Binding a Helix-and-Loop Surface of a Transcriptional Regulator with a Nanobody

The surface covered by the binder lay on a transcriptional regulator and was formed by stretches of helix and adjoining loops. It mixed glutamates with tyrosines, aliphatic side chains and exposed glycines. The binder was a nanobody of 116 residues. Every structure and binding outcome described here was computed, and none rested on an experimental measurement.

Target sequence: MSNLLLTKVAQKRGSRAGGELVEVLQSIGVQRNYALVLTSLSADDWTDSTNLQKSCGLRQPEVSVAIRELLEGEMVEVEPQRNGQRGRPRHMYRLKGGLFEIIKPYVDEAEAELKKLEGNLSRLNEVSEALANNATS

Starting nanobody: EVQLVESGGGLVQAGGSLRLSCAASGSYFSTSNVGWYRQAPGKQRVVVASITFRGRITYSNSVKGRFTISRDNAKNTVYLQMNSLKPEDTAVYYCWLRRLFSEEYWGQGTQVTVSS

Folding the sequences together gives this model.
Amino acid sequence: MSNLLLTKVAQKRGSRAGGELVEVLQSIGVQRNYALVLTSLSADDWTDSTNLQKSCGLRQPEVSVAIRELLEGEMVEVEPQRNGQRGRPRHMYRLKGGLFEIIKPYVDEAEAELKKLEGNLSRLNEVSEALANNATS
Amino acid sequence: EVQLVESGGGLVQAGGSLRLSCAASGSYFSTSNVGWYRQAPGKQRVVVASITFRGRITYSNSVKGRFTISRDNAKNTVYLQMNSLKPEDTAVYYCWLRRLFSEEYWGQGTQVTVSS
Repeated sequence: MSNLLLTKVAQKRGSRAGGELVEVLQSIGVQRNYALVLTSLSADDWTDSTNLQKSCGLRQPEVSVAIRELLEGEMVEVEPQRNGQRGRPRHMYRLKGGLFEIIKPYVDEAEAELKKLEGNLSRLNEVSEALANNATS
Repeated sequence: EVQLVESGGGLVQAGGSLRLSCAASGSYFSTSNVGWYRQAPGKQRVVVASITFRGRITYSNSVKGRFTISRDNAKNTVYLQMNSLKPEDTAVYYCWLRRLFSEEYWGQGTQVTVSS
């Protein structure tokens, strides 16, 4: 699936369709908290943890864990800290690239597993036919 | 879904070296963060070293400069080269794998004992 298509799907599905994207991500093994955070981030706009908590329906620890893993995976970037900024800085986050590019390695691994399973099923059919032919001969 | 099998532990004199290996069965190794934790008697399991699927490496301060983590995605294997071992490194060493955005998995552990 192309990067442009995933971007358009996320943008057009801000209500009903956004929920479907989360469910599809879950179906390929992405835990719900991460799927919610991933689909609530964009490459174009910065957001903070408080807004992510609200949009995802998640509490601060759940958002913090998800963001930490995304940062360690280099999938999210932090807005550069402002020099001379007063008070406690709020960390702002955005996607590092498009959603498709972020999850493509995960999709590629899922496709490899599917091909492996398809090969195993082909071998099962071959063995079953050999056993059936043996029984009739 | 993922099984982790450690090897390479044992008894070694202080100042010596060991190399731990952890083979992962199943899929998704190349898109997982992997690493090593250890648990000394009566203590909590703590991180020793980790390497992300993109290759970013992190060490605990107690092992920096002595231990080296590496991964071989073609063999689904993560390694821990442990040099200049100290009695304080005595622990059960656990292989750890976290599939991106998913669950984590643990090996059964391999004992490392460093005699003085």

Residues are numbered sequentially along each chain, without an antibody numbering scheme. Each step edited the nanobody and was compared with the baseline, the best design up to that point. The first baseline was the starting nanobody, which could not be placed reliably on the target.

1. Introducing R98S/R99Q brought a decline in predicted binding. The edits replaced neighbouring arginines in CDR3 with shorter, neutral side chains. Neither design had a dependable pose, so no lost contact could be identified, although giving up positive charge may have been a poor match for a surface rich in glutamate. The edits were dropped.

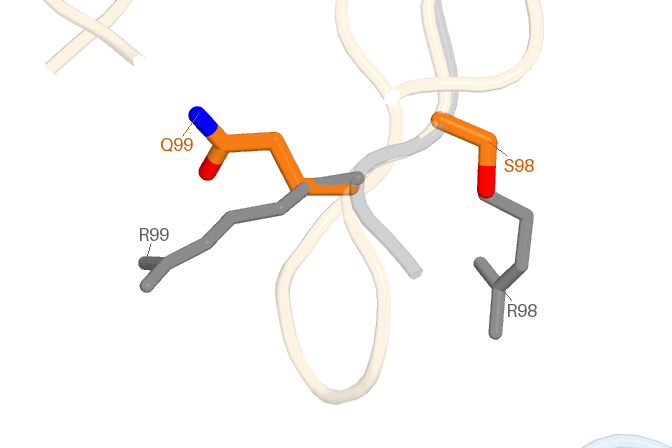
R98S/R99Q with the old binder overlaid on the new pose and no target residue near enough to draw; in the close-ups, old side chains are gray, new ones orange and target residues blue. Here and below, any dashes link polar atoms that lie close in one sampled model; some don't hold up in repeat predictions, and the text doesn't count them.

2. Following L100V/F101L, the target was predicted to be bound about as well as by the baseline. Both CDR3 positions stayed hydrophobic but became smaller, and position 101 lost its ring. With the binding mode unresolved before and after, the tie said little about what these positions would need in a settled interface. The baseline stood.

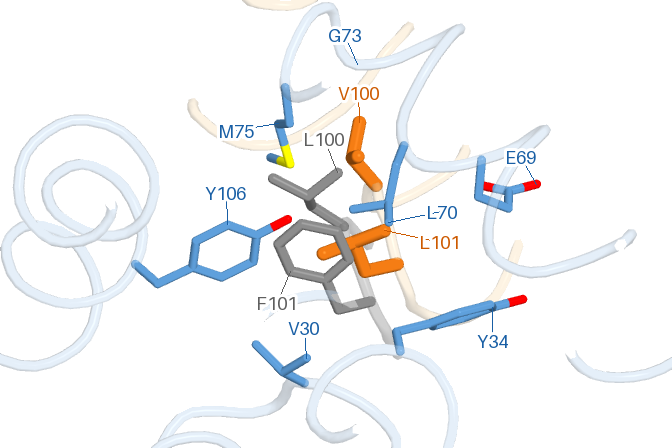
L100V/F101L with target V30, Y34, E69, L70, M75 and Y106.

3. For F101Y/E103L, computed affinity was compromised. One edit added a hydroxyl to the CDR3 phenyl ring, and the other exchanged a nearby carboxylate for a hydrophobic branch. The nanobody still lacked a trustworthy placement, so contacts could not explain the decline. Neither edit was kept.

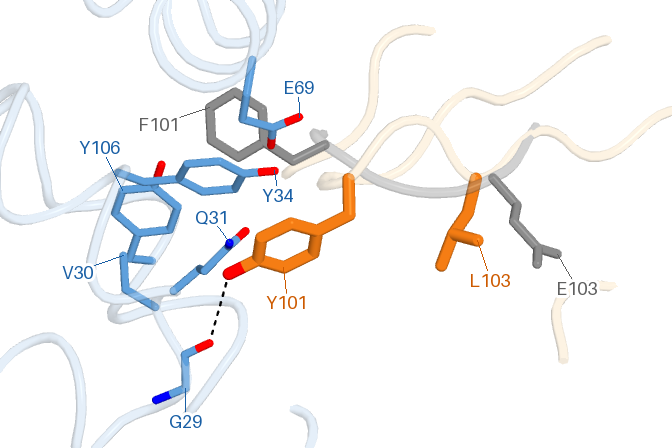
F101Y/E103L, with the old binder overlaid on the new pose, beside target G29, V30, Q31, Y34, E69 and Y106.

4. With R98Y/F101Y came a decline in modelled binding. These CDR3 edits also left the pose uncertain. The step shared the loss of binder R98 with step 1 and the added hydroxyl with step 3, which cast suspicion on both changes without isolating either. The starting nanobody remained the baseline.

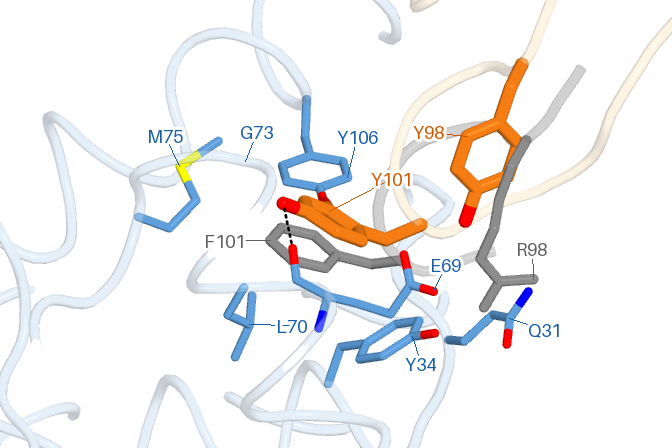
R98Y/F101Y with target Q31, Y34, E69, L70, M75 and Y106.

5. After S30I/T31V, the target was expected to be bound far better than by the baseline. Two small hydroxyl-bearing residues in CDR1 became branched hydrocarbons, and a well-defined complex emerged. Binder I30 lay against target E109, while binder V31 rested on target P105 and E109. A proline ring and the methylene groups of a glutamate offer nonpolar surface, which the new side chains probably covered at less cost in lost hydration than serine and threonine would. The gain belonged to the pair, and both edits entered the baseline.

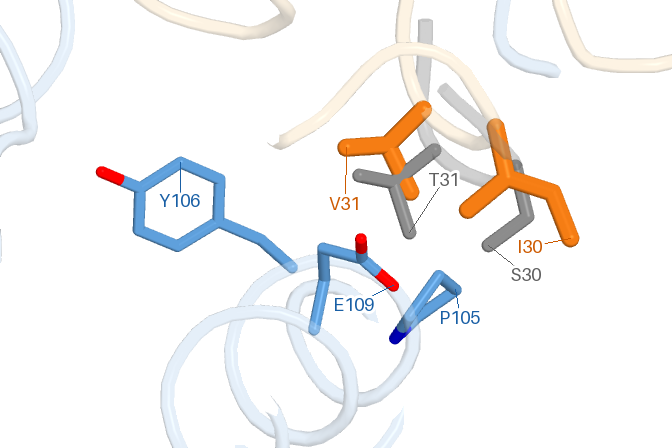
S30I/T31V with target P105, Y106 and E109.

6. Predicted affinity for S27G/F53S was severely compromised. In the baseline, S27 of CDR1 had lain against target E113 and hydrogen-bonded to it, and F53 of CDR2 had covered target G73 and M75. Glycine removed the hydroxyl, and serine removed a ring well suited to the flat patch that a glycine leaves exposed. Either loss could have been why the pose was no longer reliable. Both edits were discarded.

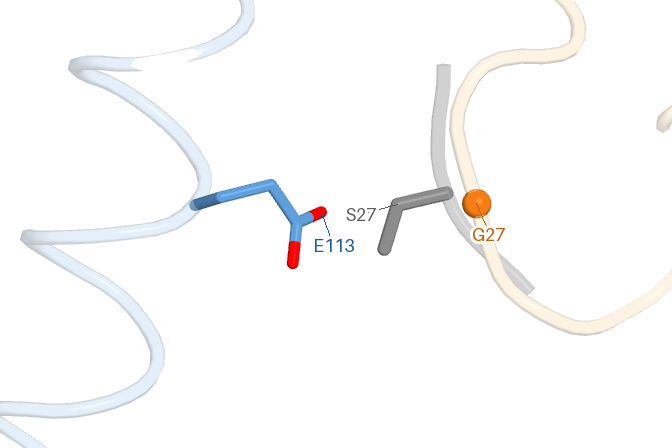
S27G, overlaid on the earlier design's pose, beside target E113.

7. Introducing Y28F/S102Q produced a large decline in predicted binding. Binder Y28 in CDR1 had stretched along target Y106, E109, A110 and E113, whereas S102 in CDR3 had only grazed target G29, Q31 and Y34. The variant could not be positioned with confidence. Since it kept an aromatic ring at 28 and a polar group at 102, the old contacts offered no clear reason for so large a change. The baseline was retained.

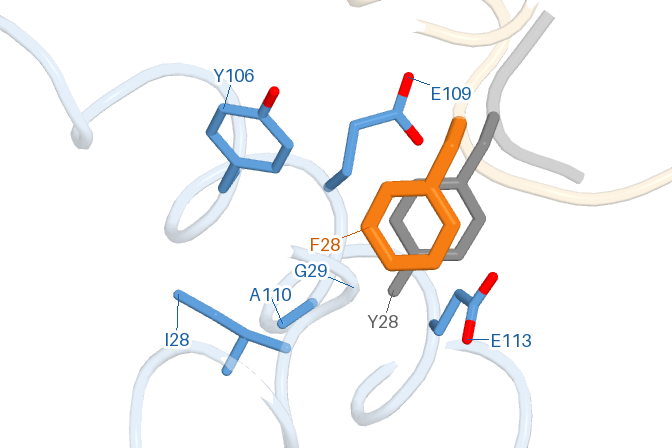
Y28F with target I28, G29, Y106, E109, A110 and E113.

8. Following I30R/S102Q, the target was modelled as better bound than by the baseline. Binder R30 lay against target E109 as isoleucine had, presumably using its aliphatic stem; the charges were complementary, but no salt bridge appeared. Binder Q102 formed hydrogen bonds to the backbone of target G29 and to target Y106, its longer amide apparently reaching partners that serine could not. The unedited binder E103 also gained a hydrogen bond to target Q31. The credit could not be divided between the edits, but S102Q was evidently not harmful in every setting. The pair was carried forward.

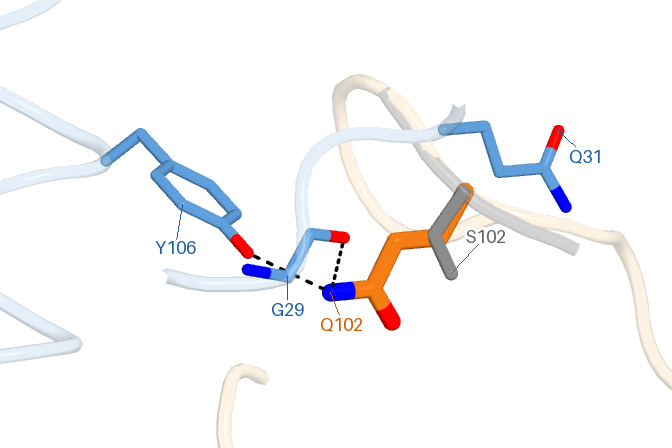
S102Q with target G29, Q31 and Y106.

9. For R54F/R98N, expected affinity was heavily compromised. Binder R54 in CDR2 had lain over target G73 and E74 and hydrogen-bonded to the G73 backbone, while R98 in CDR3 had formed salt bridges with target E69 and E72. Phenylalanine could not donate that hydrogen bond, and asparagine was short and uncharged. The pose became uncertain, plausibly because this acidic stretch needed cationic partners, a reading consistent with steps 1 and 4. Both arginines stayed in the baseline.

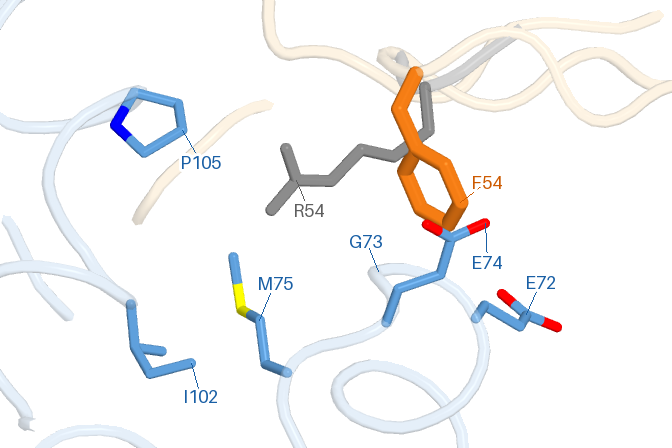
R54F, overlaid on the earlier design's pose, with target E72, G73, E74, M75 and P105.

10. Y28F/F53Q led to a steep decline in computed binding. Binder Y28 had been resting on target Y106, E109 and A110, and binder F53 on target G73 and M75. No dependable pose survived. Glutamine put a flexible polar amide where a ring had covered methionine, which seemed the more disruptive change, but this step alone could not separate it from the loss of the tyrosine hydroxyl. The edits were set aside.

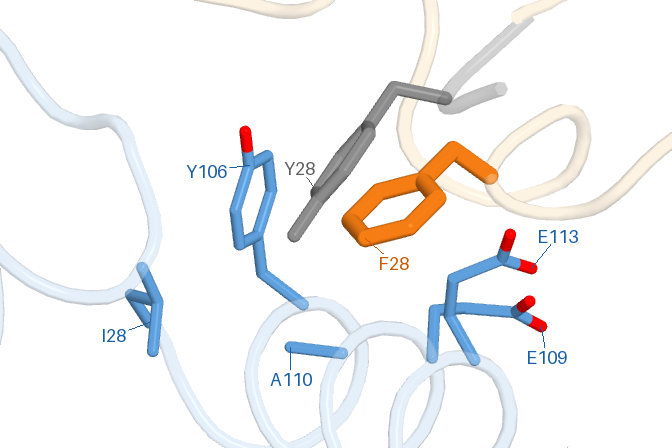
Y28F with target I28, Y106, E109, A110 and E113.

11. After S27K/Q102T, the target was predicted to be bound far worse than by the baseline. Binder S27 had hydrogen-bonded to target E113, and binder Q102 had linked target G29 and Y106. Lysine offered a charge complementary to E113 but was much longer than serine, and threonine was probably too short to stand in for glutamine. The model no longer settled on a binding mode, so neither explanation could be confirmed. The baseline did not change.

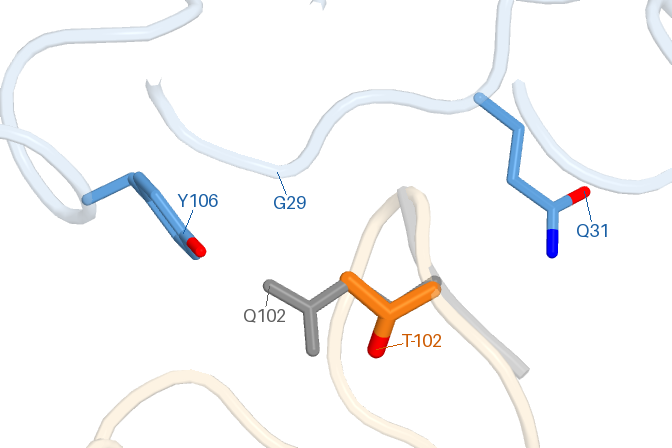
Q102T with target G29, Q31 and Y106.

12. Modelled affinity for Y28F/F53A was sharply compromised. The rings at stake were again binder Y28, on target Y106, E109 and A110, and binder F53, on target G73 and M75, and again the placement became unreliable. Alanine was nonpolar, unlike the serine and glutamine tried at 53, which suggested that the position needed breadth as well as hydrophobicity. A contribution from Y28F remained possible. Neither edit was adopted.

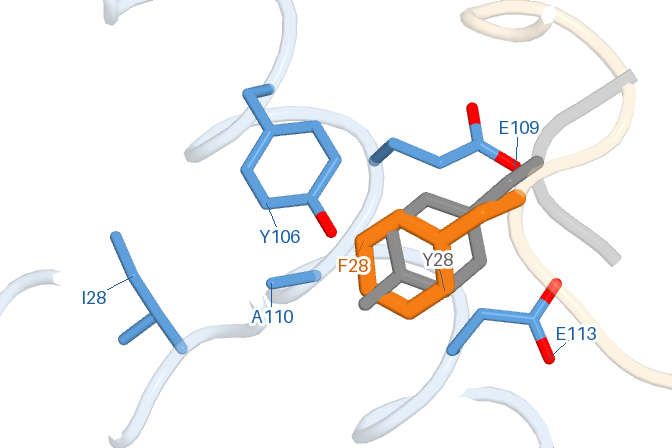
Y28F shown against target I28, Y106, E109, A110 and E113.

13. Introducing N33I/F101R caused a large decline in predicted binding. Binder N33 in CDR1 had made only marginal contact with target E72. Binder F101, by contrast, had nestled among target V30, Y34, L38, L70, M75, I103 and Y106, with a main-chain hydrogen bond to the backbone of target Q31. Burying a charge in that hydrophobic pocket would be costly, making F101R the likelier reason that a clear pose was lost, though isoleucine also removed a polar group beside a glutamate. The edits were rejected.

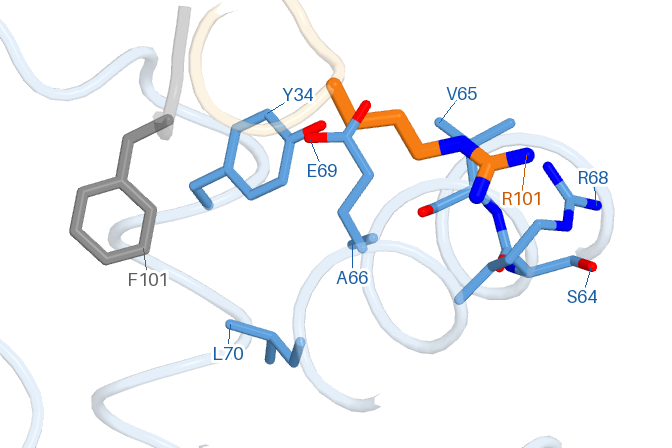
F101R, overlaid on the earlier design's pose, with target Y34, V65, R68, E69 and L70.

14. Following Y28F/F53W, the target was expected to be bound better than by the baseline. Binder F28 kept the tyrosine's contacts with target Y106, E109 and A110, so the hydroxyl appeared dispensable here. Binder W53 still covered target G73 and M75, and its larger indole also reached target P105. Steps 10 and 12 differed from this one only at position 53, so tryptophan was clearly favored there over glutamine and alanine. Its advantage over phenylalanine was an inference from the added contact, since Y28F came with it. Both edits joined the baseline.

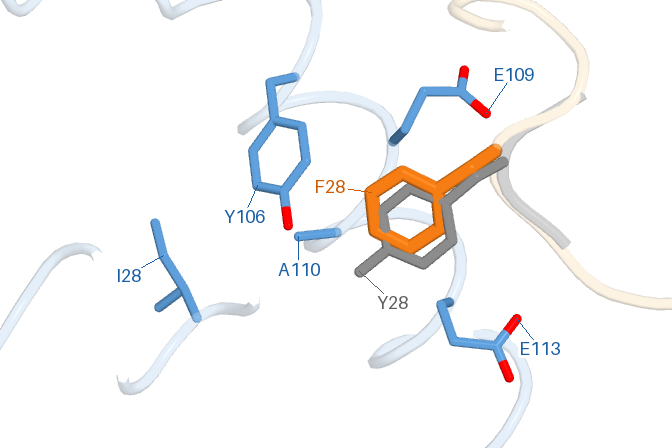
Y28F beside target I28, Y106, E109, A110 and E113.

15. For F28K/Q102Y, computed affinity was greatly compromised. Lysine replaced the CDR1 ring that had lain across target Y106, E109 and A110, and tyrosine replaced the CDR3 amide that had hydrogen-bonded to target G29 and Y106. The complex could no longer be modelled with confidence. A nearby glutamate was apparently not enough to make lysine a substitute for a ring, or else the rigid tyrosine did not fit where glutamine had. The edits were not kept.

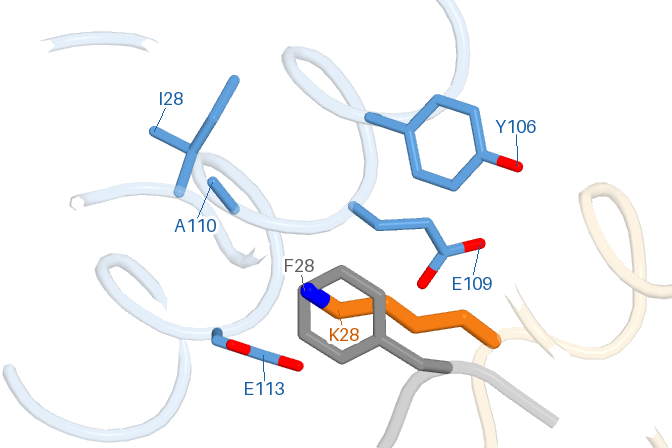
F28K with target I28, Y106, E109, A110 and E113.

The best design overall came from step 14 and differed from the start by Y28F/S30R/T31V/F53W/S102Q. It had a confidently modelled interface and was predicted to bind far better than the starting nanobody.

Final nanobody: EVQLVESGGGLVQAGGSLRLSCAASGSFFRVSNVGWYRQAPGKQRVVVASITWRGRITYSNSVKGRFTISRDNAKNTVYLQMNSLKPEDTAVYYCWLRRLFQEEYWGQGTQVTVSS

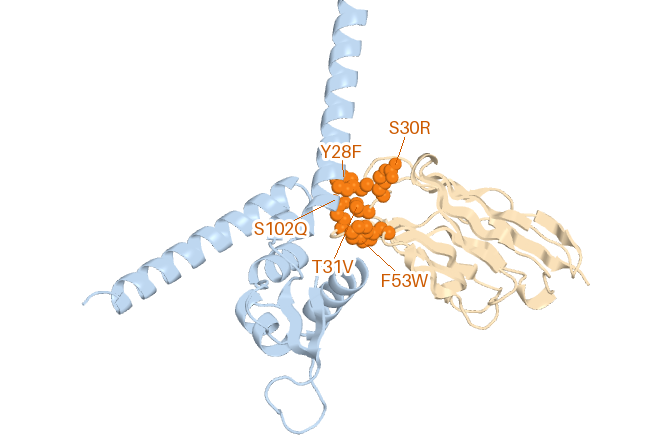
The whole final complex, with the target pale blue, the binder pale orange and side chains that differ from the start as orange spheres.

The predictions favored a binder with nonpolar anchors and polar partners around them. In CDR3, F101 filled the pocket lined by target V30, Y34, L38, L70, M75, I103 and Y106, with binder L100 alongside. In CDR2, a broad aromatic at 53, tryptophan in the best design, covered target G73, M75 and P105. In CDR1, the helix running from target P105 to E113 was matched by a small serine at 27, a ring at 28, a side chain with an aliphatic stem at 30 and valine at 31.

At the acidic stretch, the models favored arginines: binder R54 and R56 formed salt bridges with target E74, and binder R98 with target E69. Binder N33 hydrogen-bonded to target E72, and glutamine at binder position 102 had the reach to link target G29 and Y106.

The changes to avoid, on these predictions, were small or polar residues at binder position 53, charge in place of the rings at 28 and 101, loss of the arginines at 54 and 98, and replacement of S27 or Q102 with residues of very different size or shape. Because every edit came with a partner, these were preferences inferred from pairs, and Y28F and S102Q both showed how much an edit's predicted effect could depend on its company.